The starting design is an antibody Fv that sits across helices and strands of its target, an ArsR family transcriptional regulator from Desulfovibrionaceae, mainly using its heavy-chain loops.

Target: MKNRTLDALQGACRRAVILRFLSEDPDHAMETRLLRSALKAVSYGVPLRQVNEDAAWLELRGLVACENAEDMLIVRITRRGLDVVAGDETVDGVERSYMEM

Starting design: VH: EVQLVESGGGVVQPGRSLRLSCAASGFTFSNKIMHWVRQAPGKGLEWVAVISLQLSPTYYADSVKGRFTISRDNSKSTLYLQMNNLRAEDTAVYYCARDDMTVDGGFYYIPRSFDYWGQGTLVTVSS VL: QSVLTQPPSVSAAPGQKVTISCSGSSSLIGGPDVSWYQQLPGTAPKLLIYDNDNRGSGIPDRFSGSKSGTSATLGITGLQTGDEADYYCGTWDDDEDGMVFGGGTKLTVL

Structure prediction before any mutation:
């Protein structure tokens, strides 16, 4: 991990949990308000702005594809994102060790 | 039809600023990752910056970090590049480029390829 | 952009075939997918190949792409005088969070 602060680790773990939730969703997609609620239920509660920033971060690395639908952001896991969840690939800034909570 | 039209280029002195615009039409601009790419006269392509669907994150080539800022206004379907403290080596044609998602075999991909480019706008930095 | 290596030029006669190579590190070619761009004289670049071997929209099948290990190849068959252009490979560098282009290859059709 390039940045070893607690904030960076918390962000890396949260992004891994986001990918797990998306991979488990039947449509492989969730809107960010639903993601926020799911994250809160597993002790990763953050403001919606942070969930949106995580989604954008993941998209710029090709792990999710996002779509703006009016005032909603729909987040879809990509094939590369699924490979990260499966452990077939690692990405700096996504900390898989907490995915199995 | 997908169109990307750059504007705002010109001749400026070193140390000055310019702001480039890229007007997009023919697609849903707010759903595309957008990039700036430049090409110095007689040289190859150099990637400059990327912006997500939101205002951040943004990433920059090392050669422009701290001097250039990529931004977008989704309501105006317009991409911007604010270029400060310009140097002679910033002389180039500046292109905006679209990075699109694809679907293949039921899976989503971000190909990291630029499927549409503008015609470019020339920035010349000279004394 | 110093890390994707292309030959500076290639040439062949009309009707012939050429290949253009793009080589780099495992982090630039081994993992990431490769794209190829054509830049005709005085024009903007145009996407030819994405995801190593998929043709862009409207690209004829005489253009092909492949990747093996840390080397990618653009193939052009049935060369035409209109193919005379600069050709660039490109990949996303996850380590540096940016796109990297090769130095370009000038194709001359003699």
């Amino acid at each position: 991990m390039k940045n070893r602060t607690l904030d960076a680790l918390q962000g890396a773990c949260r992004r891994a949990v986001i990918l797990r939730f998306l991979s488990e969703d039947p449509d492989h997609a969730m809107e960010t308000r639903l993601l926020r609620s799911a994250l809160k239920a597993v002790s990763y509660g953050v403001p919606l702005r942070q969930v949106n920033e995580d989604a954008a971060w993941l998209e710029l690395r090709g792990l999710v594809a996002c779509e703006n639908a009016e005032d909603m952001l729909i987040v879809r896991i990509t094939r590369r994102g699924l490979d990260v969840v499966a452990g077939d690939e690692t990405v700096d800034g996504v900390e898989r060790s907490y995915m199995e909570m | 039809e997908v169109q990307l039209v750059e504007s705002g280029g010109g001749v400026v002195q070193p140390g000055r600023s310019l702001r480039l615009s890229c007007a997009a039409s023919g697609f849903t601009f707010s759903n595309k990752i957008m990039h700036w790419v430049r090409q110095a006269p007689g040289k190859g392509l150099e990637w400059v910056a990327v912006i997500s669907l939101q205002l951040s994150p943004t990433y920059y080539a090392d050669s422009v970090k701290g001097r250039f800022t990529i931004s977008r206004d989704n309501s105006k379907s317009t991409l911007y590049l604010q270029m400060n403290n310009l140097r002679a080596e910033d002389t180039a044609v500046y292109y905006c480029a679209r990075d699109d998602m694809t679907v293949d075999g039921g899976f989503y991909y971000i190909p990291r390829s630029f499927d549409y480019w503008g015609q470019g706008t020339l920035v010349t930095v000279s004394s | 952009q110093s890390v994707l290596t292309q030959p500076p030029s290639v040439s062949a006669a009309p009707g012939q075939k050429v290949t253009i190579s793009c080589s780099g590190s495992s982090s630039l070619i081994g993992g990431p997918d490769v794209s190829w761009y054509q830049q005709l004289p005085g024009t903007a670049p145009k996407l030819l190949i994405y995801d190593n071997d998929n043709r862009g929209s409207g690209i004829p099948d005489r253009f092909s792409g492949s990747k093996s290990g840390t080397s990618a190849t653009l193939g052009i068959t049935g060369l035409q005088t209109g193919d005379e252009a600069d050709y660039y490979c490109g990949t996303w560098d996850d380590d540096e969070d940016g796109m990297v282009f090769g130095g370009g290859t000038k194709l001359t059709v003699l």

All structures and outcomes here are computed predictions, and real binding may differ. Binder residues carry H: (heavy) or L: (light), target residues have no prefix, and numbering is sequential along each chain.

CDR-H1 meets the strand at Glu67 and Asn68, while CDR-H2 covers the helix around Leu60. CDR-H3 stretches from Ala65 to Arg79, and CDR-L3 pairs acidic side chains with Arg61 and Arg80. This design is the first reference, the running best on which each variant is built and against which it is judged.

What follows from L:Asp33→Pro, L:Glu96→Gly and L:Asp97→Asn, when only L:Asp97 has a steady contact, a salt bridge to Arg61? Predicted binding is far weaker, with no reliable placement on the target. Removing three negative charges may reduce attraction to this arginine-rich site.

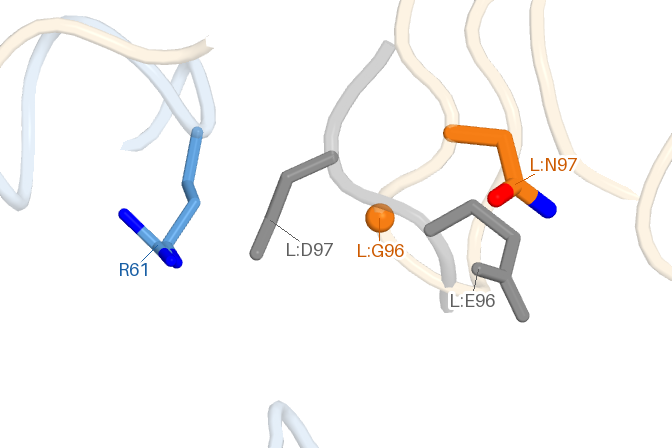
L:Glu96→Gly and L:Asp97→Asn overlaid on the reference near Arg61, with old side chains gray, new ones orange and target residues blue. The close-ups each come from a single predicted structure, whose polar contacts are dashed; only those that persist from model to model count as bonds in the text.

H:Val50 grazes Leu60, H:Ser56 grazes Glu53 and Ala56, and H:Tyr108 lies against Arg76 and Thr78, hydrogen-bonding to Arg76 and the Arg79 backbone. How do H:Val50→Tyr, H:Ser56→Asn and H:Tyr108→Asp fare? The variant is a much poorer predicted binder, of uncertain orientation. Aspartate might complement an arginine, but probably cannot replace the ring's broad packing.

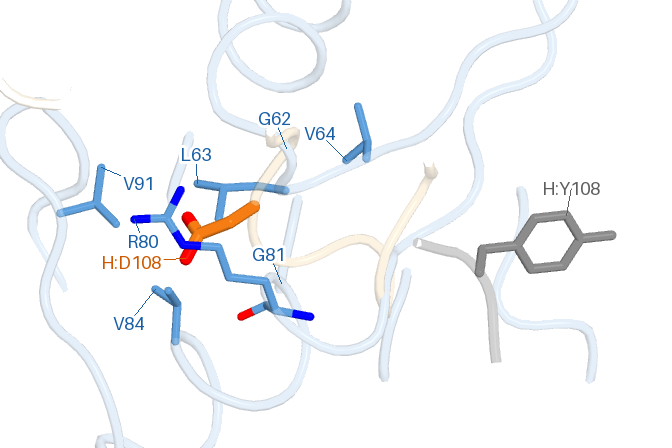
H:Tyr108→Asp overlaid on the reference, with Gly62, Val64 and Arg80.

What about H:Asn31→Tyr, H:Tyr59→Val and L:Asp97→Trp? H:Asn31 touches Glu67 and hydrogen-bonds to the Asn68 backbone, while H:Tyr59 covers Leu60 and joins L:Asp97 in holding Arg61. Predicted binding is much weaker, and no clear pose emerges. Losing polar partners for both strand and helix could be responsible.

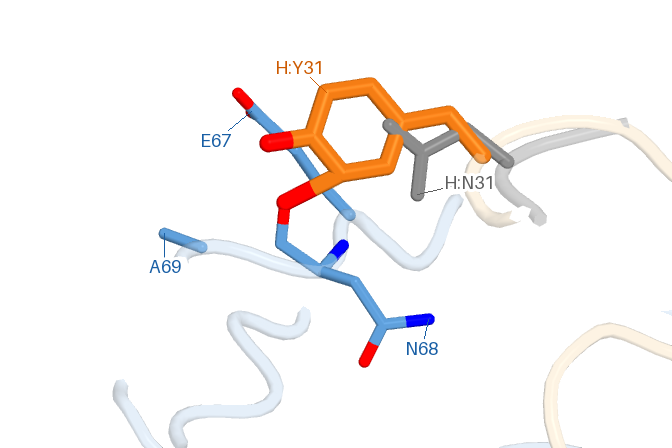
H:Asn31→Tyr beside Glu67, Asn68 and Ala69.

H:Ser52 rests on Leu60, H:Leu53 on Glu59 and Cys66, and L:Asp94 pairs with Arg80 near the like-charged Glu89. What do H:Ser52→Ala, H:Leu53→Val and L:Asp94→Gly do? They give a far poorer predicted binder that cannot be placed reliably. Lost packing and charge pairing may outweigh any relief from repulsion.

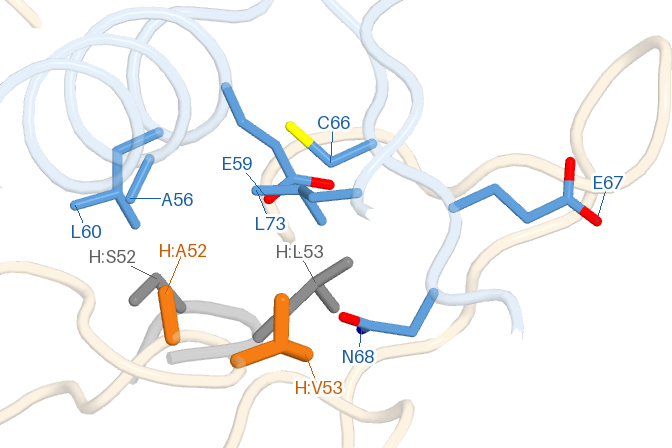
H:Leu53→Val and H:Ser52→Ala near Glu59, Leu60 and Cys66.

How does the design respond to H:Ser30→Ala, H:Tyr109→Arg and H:Arg112→Ile? The H:Ser30 backbone hydrogen-bonds to Asn68, H:Tyr109 leans on Arg79, and H:Arg112 hydrogen-bonds to the Glu59 and Leu60 backbone. Predicted binding weakens sharply, leaving the geometry unresolved. Plausibly, isoleucine forfeits those helix bonds while the new arginine repels Arg79.

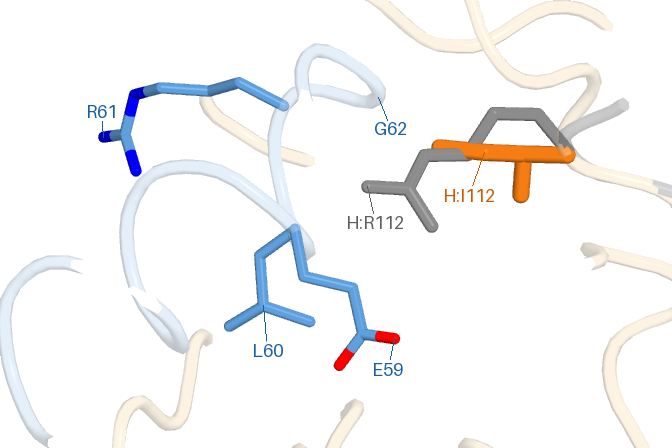
H:Arg112→Ile overlaid on the reference, with Glu59 through Gly62.

H:Phe107 lies against Arg79 and Leu82. What if H:Phe107→Ile accompanies H:Ser30→Leu and H:Ser52→Ile, at the Asn68 and Leu60 contacts? The result is a much poorer predicted binder without a dependable pose. Bulky replacements for small serines may crowd the interface, though no single mutation can be blamed.

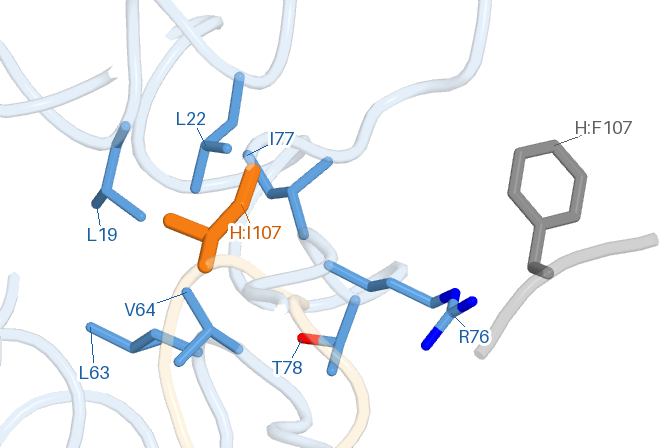
H:Phe107→Ile overlaid on the reference, with Arg76, Ile77 and Thr78.

H:Pro57 nestles against Ala56, Trp57 and Leu60. What comes of H:Pro57→Ser with H:Tyr59→Trp and L:Asp97→Ser, which replace both partners of Arg61? Predicted binding is far weaker, and the docking is uncertain. Together the mutations probably loosen the hold on this helix.

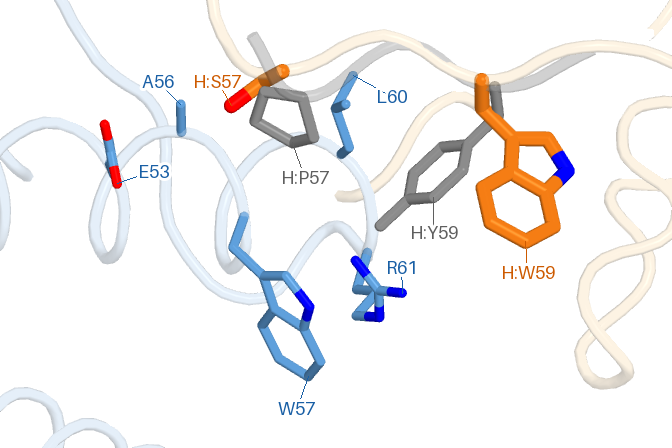
H:Pro57→Ser and H:Tyr59→Trp overlaid on the reference, with Ala56, Trp57, Leu60 and Arg61.

H:Gln54 hydrogen-bonds to Asn68, H:Met101 touches Ala65, and L:Glu96 has no steady partner. What do H:Gln54→Val, H:Met101→Lys and L:Glu96→Gly produce? This variant is a better predicted binder and becomes the reference. H:Lys101 keeps the Ala65 contact, adding a salt bridge to Glu59 and a hydrogen bond to the Cys66 backbone. H:Val54 brushes Asn52, Ala56 and Leu73, and L:Gly96 makes no steady contact. Lysine's hydrocarbon stem and charged tip seem suited to this mixed surface, although its contribution is not isolated.

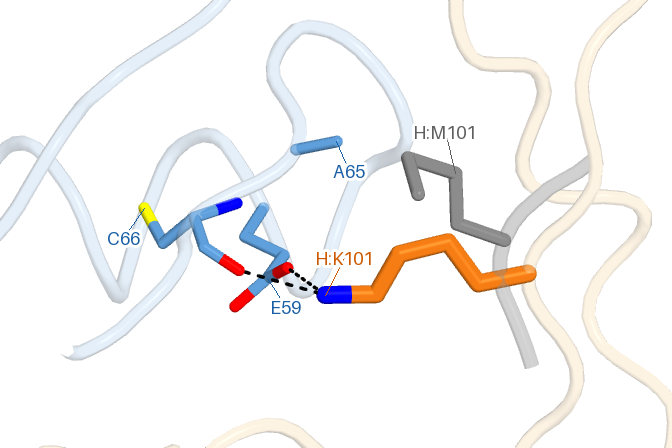
H:Met101→Lys with Glu59, Ala65 and Cys66.

H:Pro57 now touches Ala56 and Leu60, H:Lys101 pairs with Glu59, and H:Tyr108 covers Ala65 and Arg76. Where do H:Pro57→Met, H:Lys101→His and H:Tyr108→Glu lead? Predicted binding is much weaker, with no trustworthy arrangement. Histidine is shorter than lysine and mostly neutral, and losing the tyrosine ring likely adds to the cost.

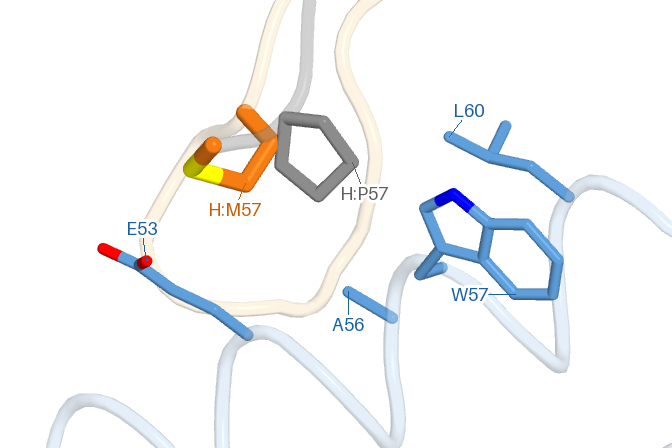
H:Pro57→Met overlaid on the reference, with Glu53, Ala56, Trp57 and Leu60.

What is the effect of H:Ser52→Leu, H:Leu55→Gly and H:Phe107→Ile? The serine skims Ala56 and Leu60, H:Leu55 has no steady contact, and the phenylalanine meets His28, Arg79 and Leu82. Predicted binding is weaker. H:Leu52 presses against Ala56 and Leu60, H:Ile107 against Thr78, Arg79 and Leu82, and L:Trp92 reaches Leu60. However, H:Ile33 leaves Leu60, and the salt bridges to Glu59 and Arg61 disappear. The new packing apparently does not repay the losses.

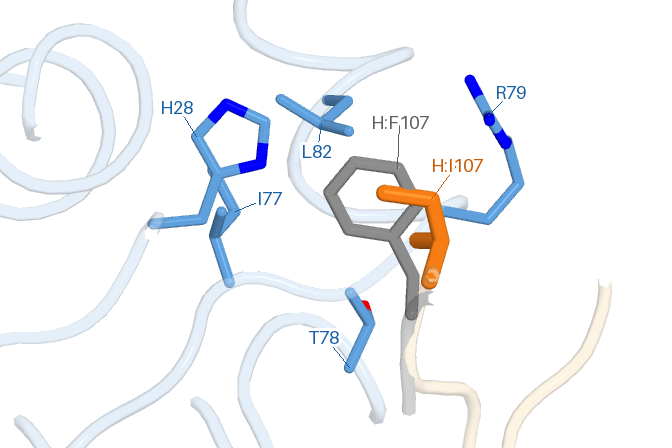
H:Phe107→Ile among His28, Thr78, Arg79 and Leu82.

H:Leu53 rests on Cys66, while H:Ser52 and H:Arg112 only skim the region around Leu60. How do H:Ser52→Gly, H:Leu53→Gly and H:Arg112→His compare? They make a far poorer predicted binder whose position is unclear. Two glycines may slacken CDR-H2 while removing its Cys66 contact.

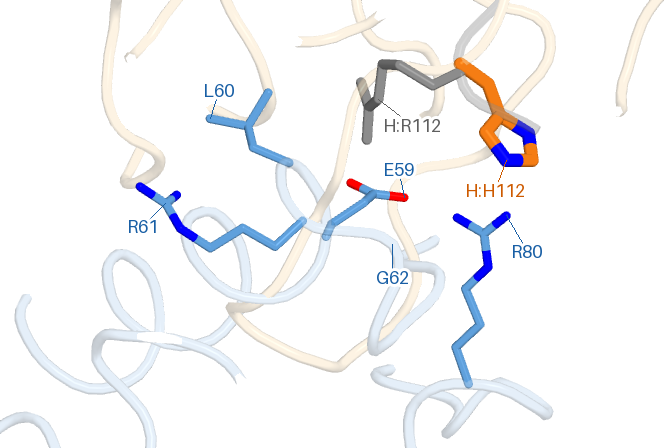
H:Arg112→His overlaid on the reference, with Glu59 through Gly62 and Arg80.

What happens with H:Leu53→Gly, H:Tyr59→Glu and H:Lys101→Glu, which alter partners of Cys66, Arg61 and Glu59 respectively? Predicted binding becomes far weaker, and no convincing complex results. Glutamate at H:101 would likely repel Glu59, while the other mutations strip away packing surface.

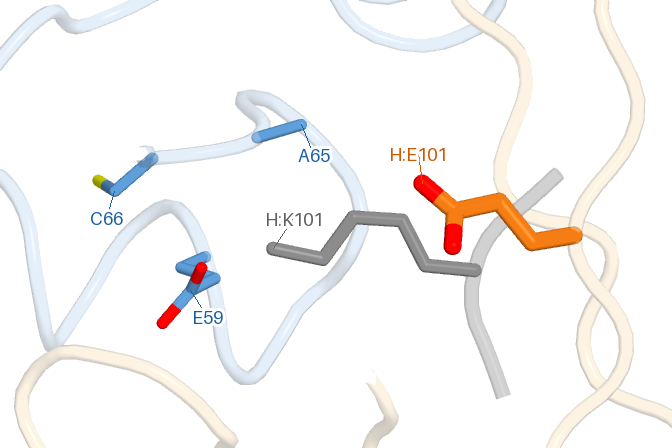
H:Lys101→Glu with Glu59, Ala65 and Cys66.

H:Ile110 fits against Gly62 and Ala65, H:Ser52 skims the helix, and L:Asp97 pairs with Arg61. What of H:Ser52→Phe, H:Ile110→Thr and L:Asp97→Ser? This is a much poorer predicted binder, lacking a settled pose. The ring may be too large, and threonine offers less nonpolar surface than isoleucine.

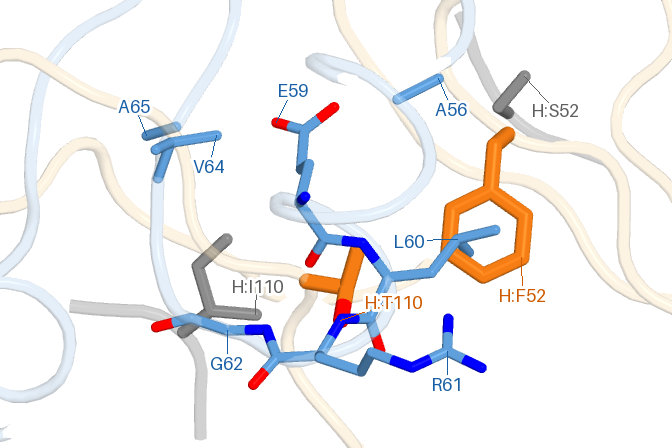
H:Ile110→Thr and H:Ser52→Phe overlaid on the reference, with Ala56, Leu60, Gly62 and Ala65.

How do H:Phe107→Ile, H:Arg112→Leu and L:Asp97→Asn behave, given that the old residues respectively lean on Arg79, graze Leu60 through Gly62, and pair with Arg61? Predicted binding is far weaker, with the placement in doubt. Removing two charged groups near the helix end may matter, but there are no reliable contacts to confirm it.

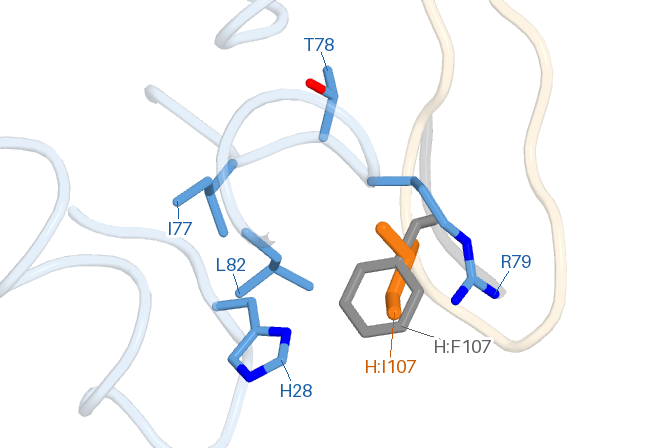
H:Phe107→Ile near His28, Arg79 and Leu82.

H:Ser30 holds Asn68 through its backbone, H:Ser52 brushes Ala56 and Leu60, and H:Ser56 touches Glu53. What results from H:Ser30→Leu, H:Ser52→Phe and H:Ser56→Lys? A much poorer predicted binder emerges, with no well-defined pose. Three larger side chains may crowd the site despite any attraction between lysine and Glu53.

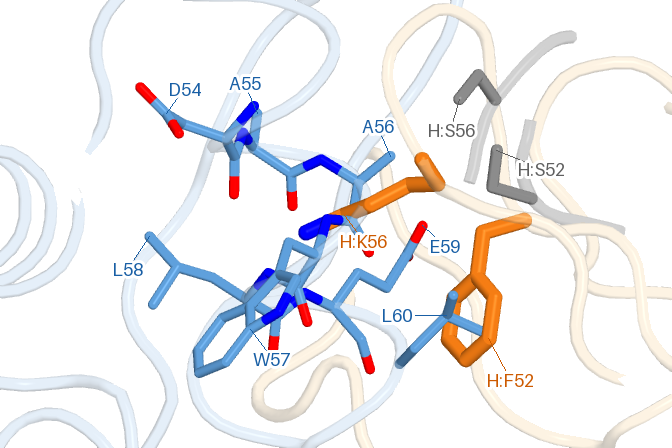
H:Ser56→Lys and H:Ser52→Phe overlaid on the reference, with Asp54 through Leu60.

H:Ile33 contacts Glu59 and Leu60, H:Pro57 contacts Ala56 and Leu60, and H:Phe107 contacts His28, Arg79 and Leu82. What follows from H:Ile33→Asn, H:Pro57→Phe and H:Phe107→Ile? Predicted binding is far stronger, and this variant becomes the reference. H:Asn33 hydrogen-bonds to Glu59, H:Phe57 lies over Glu53 and Ala56, and H:Ile107 retains Arg79. Nearby, H:Val54 settles against Ala56 and Cys66, and the H:Leu53 backbone hydrogen-bonds to Asn68. A polar partner for Glu59 and a closer CDR-H2 fit probably explain the gain, which comes despite the loss of the H:Lys101 and L:Asp97 salt bridges.

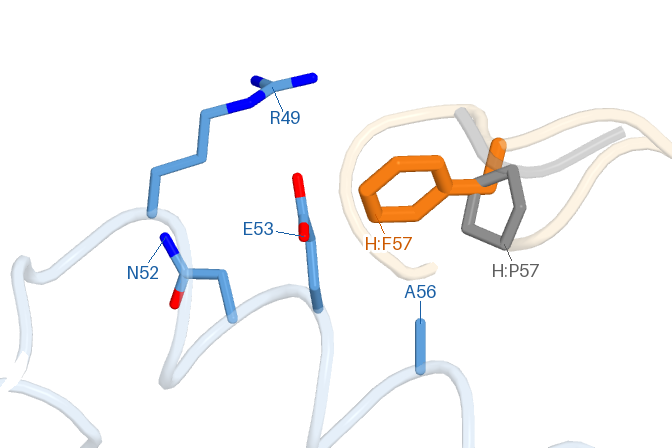
H:Pro57→Phe with Arg49, Asn52, Glu53 and Ala56, the earlier binder overlaid on the new pose.

H:Ser52 now lacks a steady contact, H:Tyr108 spans Ala65, Arg76 and Thr78 with a backbone hydrogen bond to Arg79, and H:Arg112 holds Glu59 by a salt bridge and a hydrogen bond. What do H:Ser52→Ala, H:Tyr108→Ala and H:Arg112→Leu do? The variant is a far poorer predicted binder, and its pose shifts. H:Ala52 grazes Ala56, H:Leu112 grazes Leu60, and H:Ala108 has no steady partner. CDR-H2 gains contacts with Asn52 and Leu60, but H:Ile107 and H:Tyr109 leave Arg79, and H:Ile110 leaves Ala65. This suggests that the tyrosine, the arginine or both anchor CDR-H3.

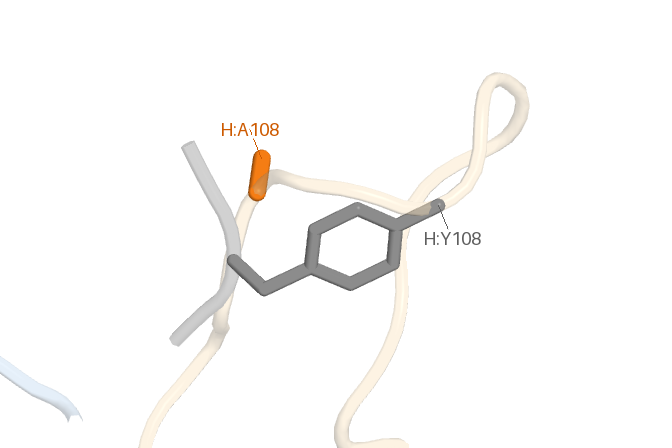
H:Tyr108→Ala, the earlier binder overlaid on the new pose, with no target residue close enough to draw.

The best design overall carries H:Ile33→Asn, H:Gln54→Val, H:Pro57→Phe, H:Met101→Lys, H:Phe107→Ile and L:Glu96→Gly. It is a far better predicted binder than the start, with a confidently modelled interface.

Final design: VH: EVQLVESGGGVVQPGRSLRLSCAASGFTFSNKNMHWVRQAPGKGLEWVAVISLVLSFTYYADSVKGRFTISRDNSKSTLYLQMNNLRAEDTAVYYCARDDKTVDGGIYYIPRSFDYWGQGTLVTVSS VL: QSVLTQPPSVSAAPGQKVTISCSGSSSLIGGPDVSWYQQLPGTAPKLLIYDNDNRGSGIPDRFSGSKSGTSATLGITGLQTGDEADYYCGTWDDDGDGMVFGGGTKLTVL

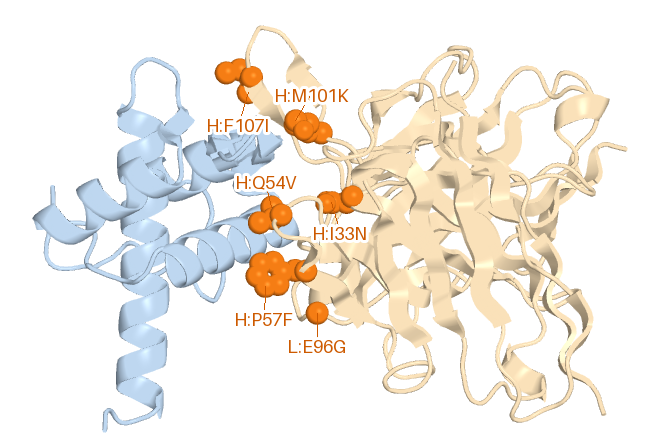
The whole final complex, with the target pale blue, the binder pale orange and side chains that differ from the start as orange spheres.

The predictions favor nonpolar cover for the helix and neighboring strand: aromatic rings at H:57, H:59 and L:92 over Glu53, Ala56 and Leu60, and aliphatic side chains at H:53 and H:54 against Cys66. They favor hydrogen-bond donors alongside, with H:Asn33 and H:Arg112 engaging Glu59, and H:Lys101 and H:Asn31 reaching the strand backbone. Across Ala65 to Arg79 they favor tyrosines at H:108 and H:109, flanked by hydrophobic H:107 and H:110, with an acid at L:94 for Arg80.

Because the mutations come in groups, warnings about single positions remain inferences. Still, the predictions favor keeping serine at H:52 and aspartate at L:97, even though neither makes a steady final contact, and they disfavor glycine at H:53, an acid at H:101, and removing either the H:Tyr108 ring or the H:Arg112 charge.